# Side-chain choices in an antibody against a HicB-like antitoxin

The target, a HicB-like antitoxin domain-containing protein: MHYTYTAVITPGEGKYYACVPDIPGCITTGRDIEDAVSQITDALSGCLVVWEDQNLPIPSATPQPGVSHGQDDILTLVSVDTIAYRAQTDTRAVRKNVSIPAWMAAMAERKGINCSKVLQDALIQQFS

The starting antibody Fv, with heavy and light variable domains: VH: QVQLVQSGAEVKKPGSSVKVSCKASGYTFNFATISWVRQAPGQGLEYLGIIIWLNGATNYNEKFKGRVTITADKSTSTAYMELSSLRSEDTAVYYCARKDYLTDSPFTYEFVWGQGTMVTVSS VL: DVVMTQSPLSLPVTLGQPASISCRSSQSLVDYQGENSLYWFQQRPGQSPRRLIYKASNRDSGVPDRFSGSGSGTDFTLKISRVEAEDVGVYYCMQDYLLSRTFGQGTKLEIK

Computed backbone of the complex, before any changes:
């Protein structure tokens, strides 16, 4: 699923702190601003995946003008896709028994089709 | 309820390293931080560093100048703190503490301490 | 670097009387959610610290209502309305702003 939130980046002692105020505990650090944006993007994806998996009500994004920040803070929009994040980070597989017509199985075998891959691609399309 | 159990007391020589474990038991949420704090005999509390449970990001007290390393093993629900180049002034009780960030619970900002691990550094 | 300053460092109190402990931070502790990232802990002799107050004014589960926290921004206060014998120990404030932690020096509460 796609989400967009405001991240707040605060300069600190030789580093940058980053958080997403609307998502409790979504905080990290970075070496510079670009790293802080990369780190908070990854942290936000991980947090939202856990919220989804636990079926928790996902907080609405506060419009950026309503986001509290200090005078030296940098505000940025961070957009994430939890399906893409899962695909990159959760490679666990389970066996699923399915039935298909024998002619279909025979043709898939002759053509060298990876049925697991085809099924995964089709399921991912249903998620969007 | 979350309960934190730390590894046992250690006696170390100057210049060596110590690694203290902190195992969480009971129900835990991924939205947590583990902090490490020490207390020398007769002294106040001193922060060492913190780890974000979810992504492993850390922040350290600059006083320790890269001597401290904090890690987590999610599969065993255990955090570790390693302090290297030990000195006699590192003799202290070392605590882990967990803070949870779940917003819909009256325990959202619960802060739970481990029992402490005495580390003695003597020649 | 956030510095936390407690006063007093030693607090002798008569049983049944009120006690008050001050904590000051070198910068504002108001977080991005508008909450004060300030905590109070009690440490009895030989024990691990125990959380009393979270987010400046919220009592933890099982903490008697004679304990109260107040303040905002940089100035915070822990009050005990009527000191009891079991309240003896050292009290610490702690800031929890932006993955940083620092403690006040501690206030030793003793019964006169």
């Amino acid at each position: 699923m796609h989400y967009t939130y405001t991240a707040v980046i605060t300069p600190g002692e030789g580093k940058y702190y980053a958080c997403v105020p609307d998502i409790p505990g979504c905080i990290t650090t970075g070496r510079d601003i670009e790293d802080a944006v990369s780190q908070i993007t990854d942290a936000l994806s991980g947090c939202l995946v856990v919220w989804e998996d636990q079926n928790l009500p996902i907080p609405s994004a506060t419009p950026q003008p309503g986001v509290s920040h200090g005078q030296d803070d940098i505000l940025t929009l961070v957009s994430v896709d939890t399906i893409a994040y899962r695909a990159q980070t959760d490679t666990r597989a389970v066996r699923k028994n399915v039935s298909i017509p024998a002619w279909m199985a025979a043709m898939a075998e002759r053509k060298g089709i990876n049925c697991s891959k085809v099924l995964q691609d089709a399921l991912i399309q249903q998620f969007s | 309820q979350v309960q934190l159990v730390q590894s046992g007391a250690e006696v170390k020589k100057p210049g060596s390293s110590v690694k203290v474990s902190c195992k969480a038991s009971g129900y835990t949420f991924n939205f947590a931080t583990i902090s490490w704090v020490r207390q020398a005999p007769g002294q106040g509390l001193e922060y060492l560093g913190i780890i974000i449970w979810l992504n492993g990001a850390t922040n350290y007290n600059e006083k320790f100048k890269g001597r401290v390393t904090i890690t987590a093993d999610k599969s065993t629900s255990t955090a570790y703190m390693e302090l290297s180049s030990l000195r006699s002034e590192d003799t202290a009780v070392y605590y882990c503490a967990r803070k949870d960030y779940l917003t819909d619970s009256p325990f959202t900002y619960e802060f739970v301490w481990g029992q402490g691990t005495m580390v003695t550094v003597s020649s | 670097d956030v510095v936390m300053t407690q006063s007093p460092l030693s607090l002798p109190v008569t049983l049944g009387q009120p006690a008050s402990i001050s904590c000051r931070s070198s910068q504002s502790l108001v977080d991005y959610q508008g909450e004060n990232s300030l905590y109070w802990f009690q440490q009895r002799p030989g024990q691990s610290p125990r959380r009393l107050i979270y987010k400046a004014s919220n009592r933890d589960s099982g903490v008697p209502d004679r304990f109260s926290g107040s303040g905002s921004g940089t100035d915070f206060t822990l009050k005990i309305s009527r000191v009891e014998a079991e309240d003896v120990g050292v009290y610490y404030c702690m800031q929890d702003y932006l993955l940083s932690r620092t403690f006040g020096q501690g206030t030793k509460l003793e019964i006169k």

The site spans a sheet, a loop and a helix of the target. The light chain covers strand residues V8, T10, Y17 and C19 and reaches loop residue P21. The heavy chain meets the target's loop at P24 and G25 and its helix at G46, C47, V50 and W51. Both chains touch strand residues I27 and T28.

Antibody residues are labelled heavy or light, and numbering runs sequentially along each chain. All structures and outcomes here are computed rather than measured, so every statement about binding is a prediction from the score of a modelled interface. Each trial is compared with the working design, the best sequence up to that point.

## The strands facing CDR-L3 and CDR-H2

Trial 1 makes the substitution light L99Y, which is inferior by the score. The leucine rests against target I27 and T28, whereas the tyrosine variant cannot be placed reliably on the target. A long, rigid aromatic side chain may fit poorly where the two antibody chains converge. The working design keeps leucine.

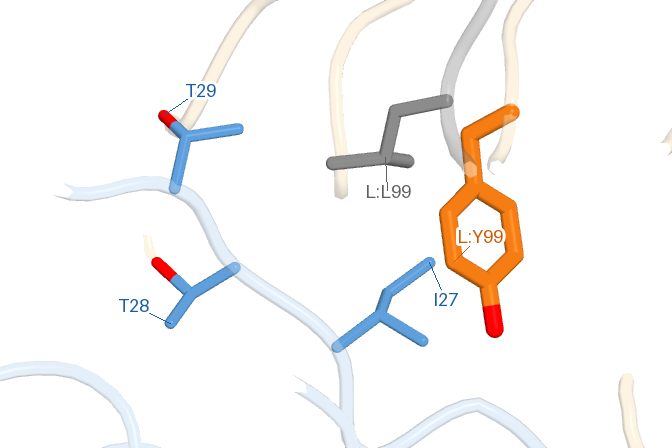
Light L99Y is shown with target I27, T28 and T29, with the old side chain gray, the new one orange and the target residues blue. Throughout, dashed lines are the polar contacts of just the one model drawn; some don't hold up in repeat predictions, and the text doesn't count them.

Trial 2 tests heavy N55L, and the calculation disfavors it. The asparagine only grazes target T28 and A43, and the leucine variant gives no dependable model from which to read new contacts. Such light contact does little to explain the loss, although a polar amide may suit this position or the loop's shape better than a hydrocarbon. Asparagine stays.

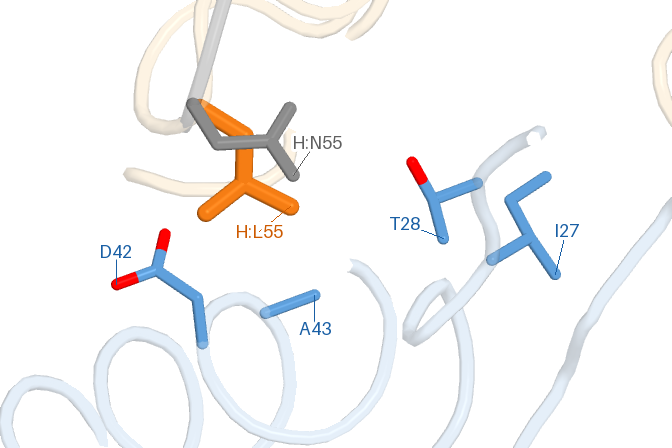
Heavy N55L is overlaid on the earlier pose beside target I27, T28, D42 and A43.

In trial 3, light L98T is far inferior by the score and is set aside. Leucine lies against target T10 and Y17; with threonine, the arrangement of the complex becomes uncertain. Threonine is shorter, more polar and branched next to the backbone, so it probably covers this part of the sheet poorly.

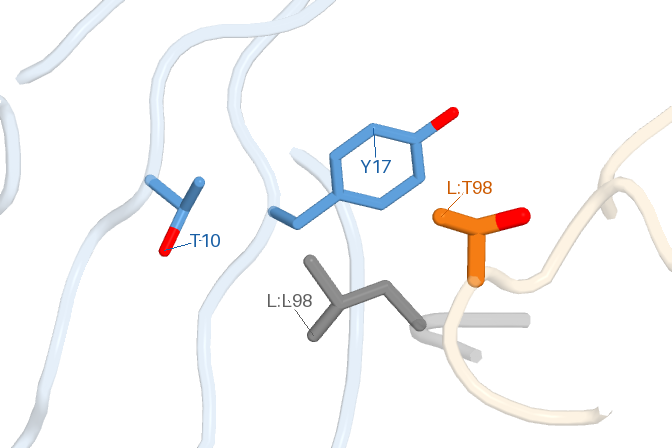
Light L98T is overlaid on the earlier pose beside target T10 and Y17.

## The target loop from P21 to G25

Trial 4 introduces light Q33R, a substitution the calculation disfavors. Glutamine forms a hydrogen bond to the backbone of target P21, while the arginine variant has no trustworthy placement. Arginine can also donate hydrogen bonds, but its extra length and positive charge may not suit the geometry that a neutral amide satisfies. Glutamine is retained.

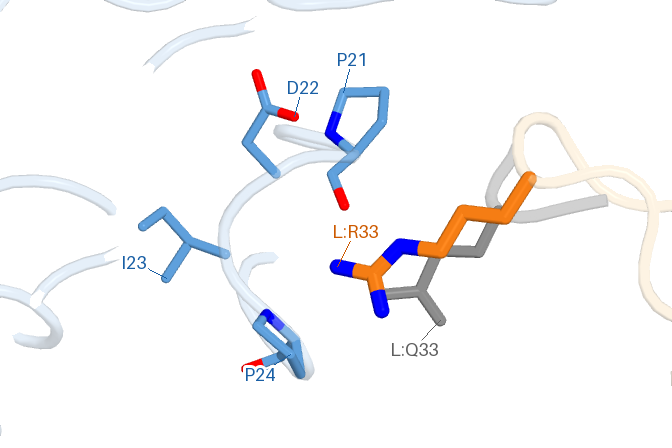
Light Q33R is superimposed on the earlier pose near target P21, D22, I23 and P24.

Trial 5, heavy T103I, leaves the score about level. In CDR-H3, threonine brushes target P24 and W51, and isoleucine makes fuller contact with W51. A nonpolar side chain is a reasonable partner for tryptophan, yet a visible new contact need not improve predicted binding. The working design keeps threonine.

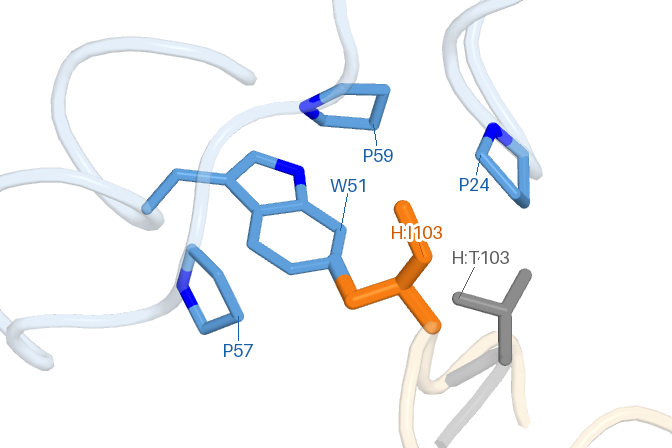
Heavy T103I is shown with target P24, W51, P57 and P59.

Heavy Y101G, in trial 6, is strongly disfavored by the calculation. The tyrosine lies over target P24 and G25, and without it the complex cannot be modelled with confidence. A proline ring and the exposed backbone of a glycine offer a good resting surface for an aromatic group. The substitution removes that cover and may also loosen CDR-H3, so tyrosine remains.

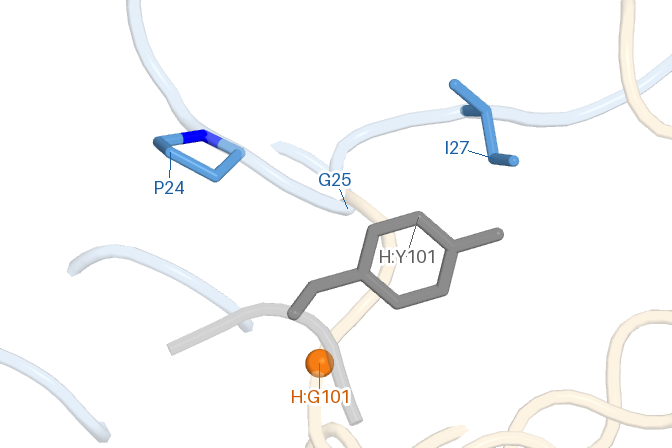
Heavy Y101G is overlaid on the earlier pose near target P24, G25 and I27.

## Packing across the sheet, helix and loop

Trial 7 makes light L98V, which is inferior by the score, though less so than threonine at this position. No reliable model shows what replaces the leucine's contacts with target T10 and Y17. Valine resembles threonine in shape but lacks its hydroxyl, so the pair suggests that both reach and nonpolar character matter here. Leucine supplies both and stays.

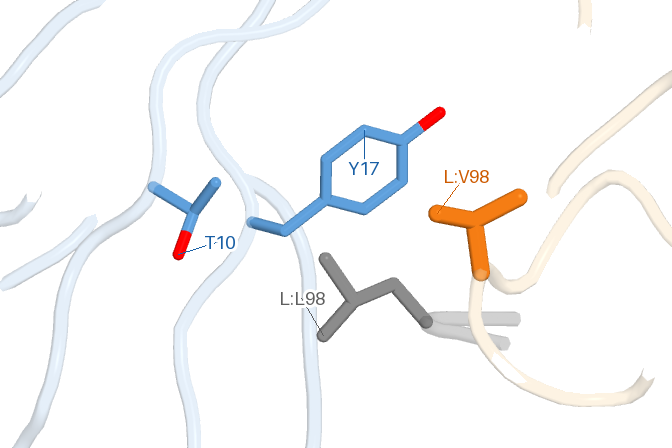
Light L98V is superimposed on the earlier pose with target T10 and Y17.

With heavy L54M in trial 8, the score is essentially unchanged. Leucine touches target G46 and C47 on the helix, while methionine retains only G46. Elsewhere, light Y32 gains contact with target S68 and a hydrogen bond to target D73. The helix appears to tolerate a flexible nonpolar chain of similar size, but the substitution is not carried forward.

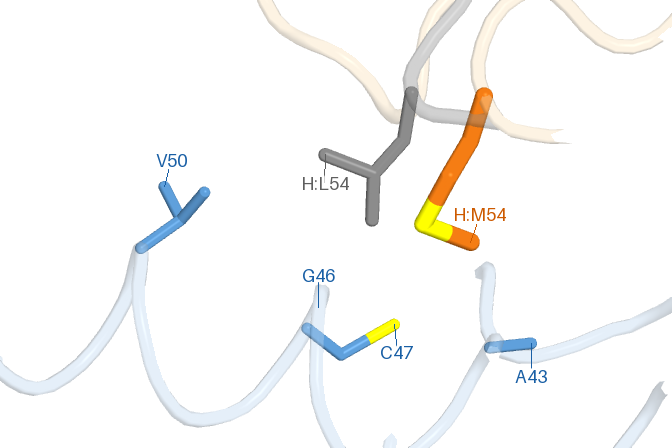
Heavy L54M is shown with target A43, G46, C47 and V50.

Trial 9 tests heavy Y101K. The calculation disfavors it, though less severely than glycine. The ring that covers target P24 and G25 is again lost, and the variant's position on the target is uncertain. Lysine's methylene groups might replace some of the bulk that glycine cannot, but a flexible, charged chain seems a poor substitute for a flat ring. Tyrosine is kept.

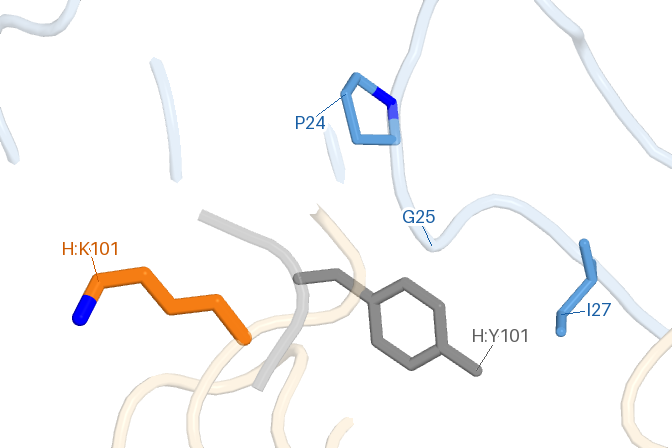
Heavy Y101K is overlaid on the earlier pose beside target P24, G25 and I27.

## CDR-H1 and CDR-H2 beside the helix

In trial 10, heavy F31Y is far superior by the score and enters the working design. Phenylalanine sits against target C47, V50 and W51. Tyrosine preserves that packing, adds contact with target P24, and forms hydrogen bonds to the P24 backbone and to W51. Other hydrogen bonds appear between heavy N55 and the backbone of target I27, and between light Y32 and target D73.

The only chemical addition is a hydroxyl. Burying a polar group costs its interactions with water, but here partners are available at the edge of a nonpolar patch. The gain probably comes from satisfying them while keeping the ring's packing, perhaps helped by the adjustments elsewhere.

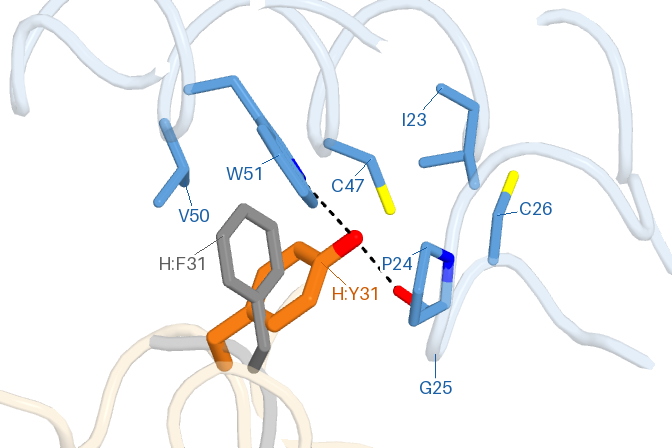
Heavy F31Y is shown with target residues including P24, C47, V50 and W51.

Trial 11 adds heavy I52V to the design carrying heavy Y31, and the calculation favors it. Isoleucine presses against target I27, which valine, one carbon smaller, scarcely reaches. Reduced contact does not by itself explain the gain; one possibility is that the smaller residue lets its neighbours settle more comfortably against the strand. The working design now carries both substitutions.

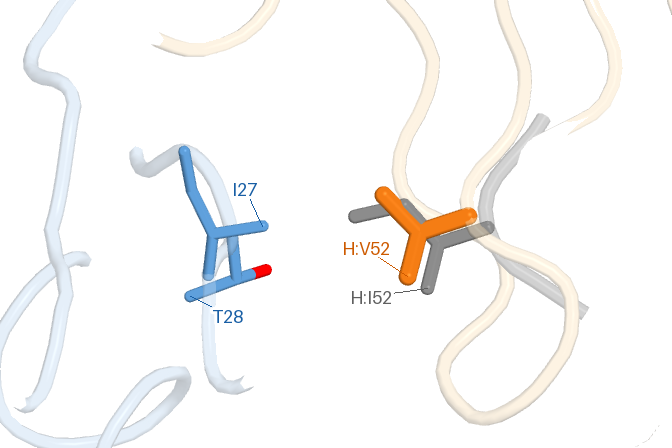
Heavy I52V is shown beside target I27 and T28.

Trial 12, heavy L54Y, is inferior by the score. In the working design, leucine contacts target G46, C47 and V50. Tyrosine keeps C47 but exchanges the others for packing and a backbone hydrogen bond at target G25. The new bond apparently fails to repay the lost fit along the helix, where the more pliable methionine is tolerated in the starting design. Heavy E62 also comes near the similarly charged target E13, with uncertain effect. Leucine stays.

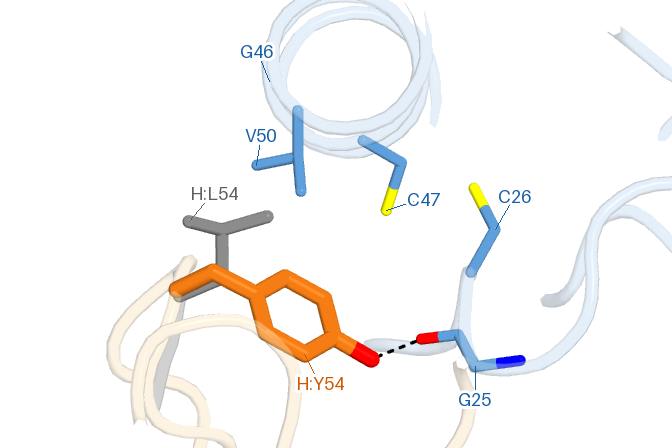
Heavy L54Y is shown with target G25, C26, G46, C47 and V50.

## Tyrosines in CDR-H3 and CDR-L1

Heavy Y109D, in trial 13, scores about the same as the working design and is not adopted. Neither tyrosine nor aspartate makes a persistent contact with the target, which probably explains why so large a chemical change matters so little. Heavy E62 again approaches target E13, suggesting that this pairing alone carries no great penalty.

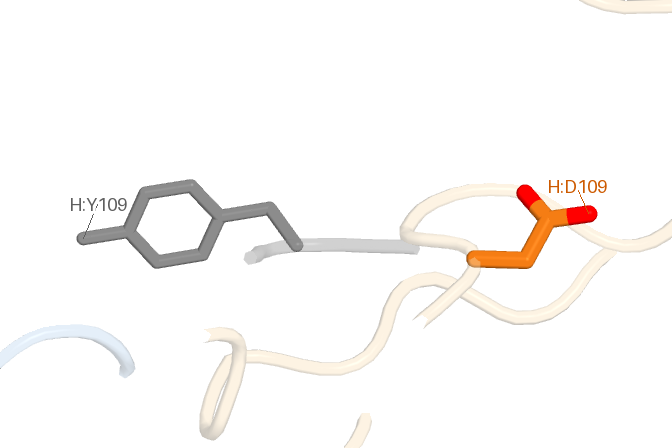
Heavy Y109D is shown with the earlier antibody overlaid on the new pose and no target residue near enough to draw.

Trial 14 makes light Y32F, and the calculation is roughly indifferent. Both rings contact target V8, C19, P21 and H69. Phenylalanine gives up the hydrogen bond to target T10 and picks up contact with target S68, while heavy E62 once more lies near target E13. Ring packing seems to matter more than the hydroxyl here, in contrast to heavy position 31. The working design retains tyrosine.

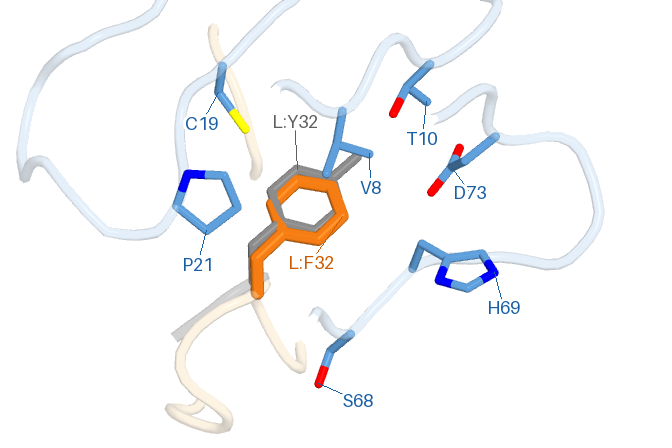
Light Y32F is shown with target V8, T10, C19, P21, S68, H69 and D73.

## The whole interface

The best design of the series carries heavy F31Y and heavy I52V and is far superior to the start by the score: VH: QVQLVQSGAEVKKPGSSVKVSCKASGYTFNYATISWVRQAPGQGLEYLGIIVWLNGATNYNEKFKGRVTITADKSTSTAYMELSSLRSEDTAVYYCARKDYLTDSPFTYEFVWGQGTMVTVSS VL: DVVMTQSPLSLPVTLGQPASISCRSSQSLVDYQGENSLYWFQQRPGQSPRRLIYKASNRDSGVPDRFSGSGSGTDFTLKISRVEAEDVGVYYCMQDYLLSRTFGQGTKLEIK

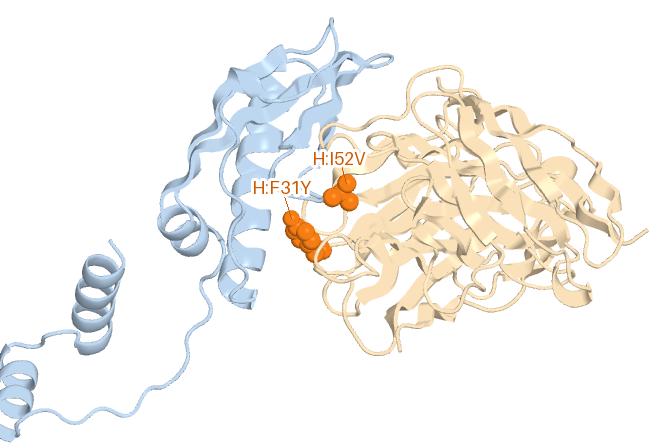
The final complex is shown with the target pale blue, the antibody pale orange and the side chains from heavy F31Y and I52V as orange spheres.

This complex is modelled with confidence, and the predictions favor aromatic rings around the target's loop. Heavy position 31 does best with tyrosine, which packs against the helix while hydrogen bonding to target W51 and the P24 backbone. Heavy Y101 covers target P24 and G25. At light position 32, either tyrosine or phenylalanine serves against target V8, C19 and P21.

Around these rings, the calculation prefers aliphatic side chains of matched size: leucines at light 98 and 99 over target Y17 and I27, leucine or possibly methionine at heavy 54 on the helix, and the smaller valine at heavy 52. It also favors the neutral amides of light Q33 and heavy N55, which hydrogen bond to the target backbone at P21 and I27, respectively. Heavy N59 bonds to target K15 and Y17 in the model, though no trial tests it.

For predicted binding, the changes to avoid are shortening light L98, removing the ring of heavy Y101, placing tyrosine at light 99 or heavy 54, and replacing the amides with arginine at light 33 or leucine at heavy 55. An added contact is not sufficient in itself: the predictions most favor a new polar interaction that leaves the existing packing intact.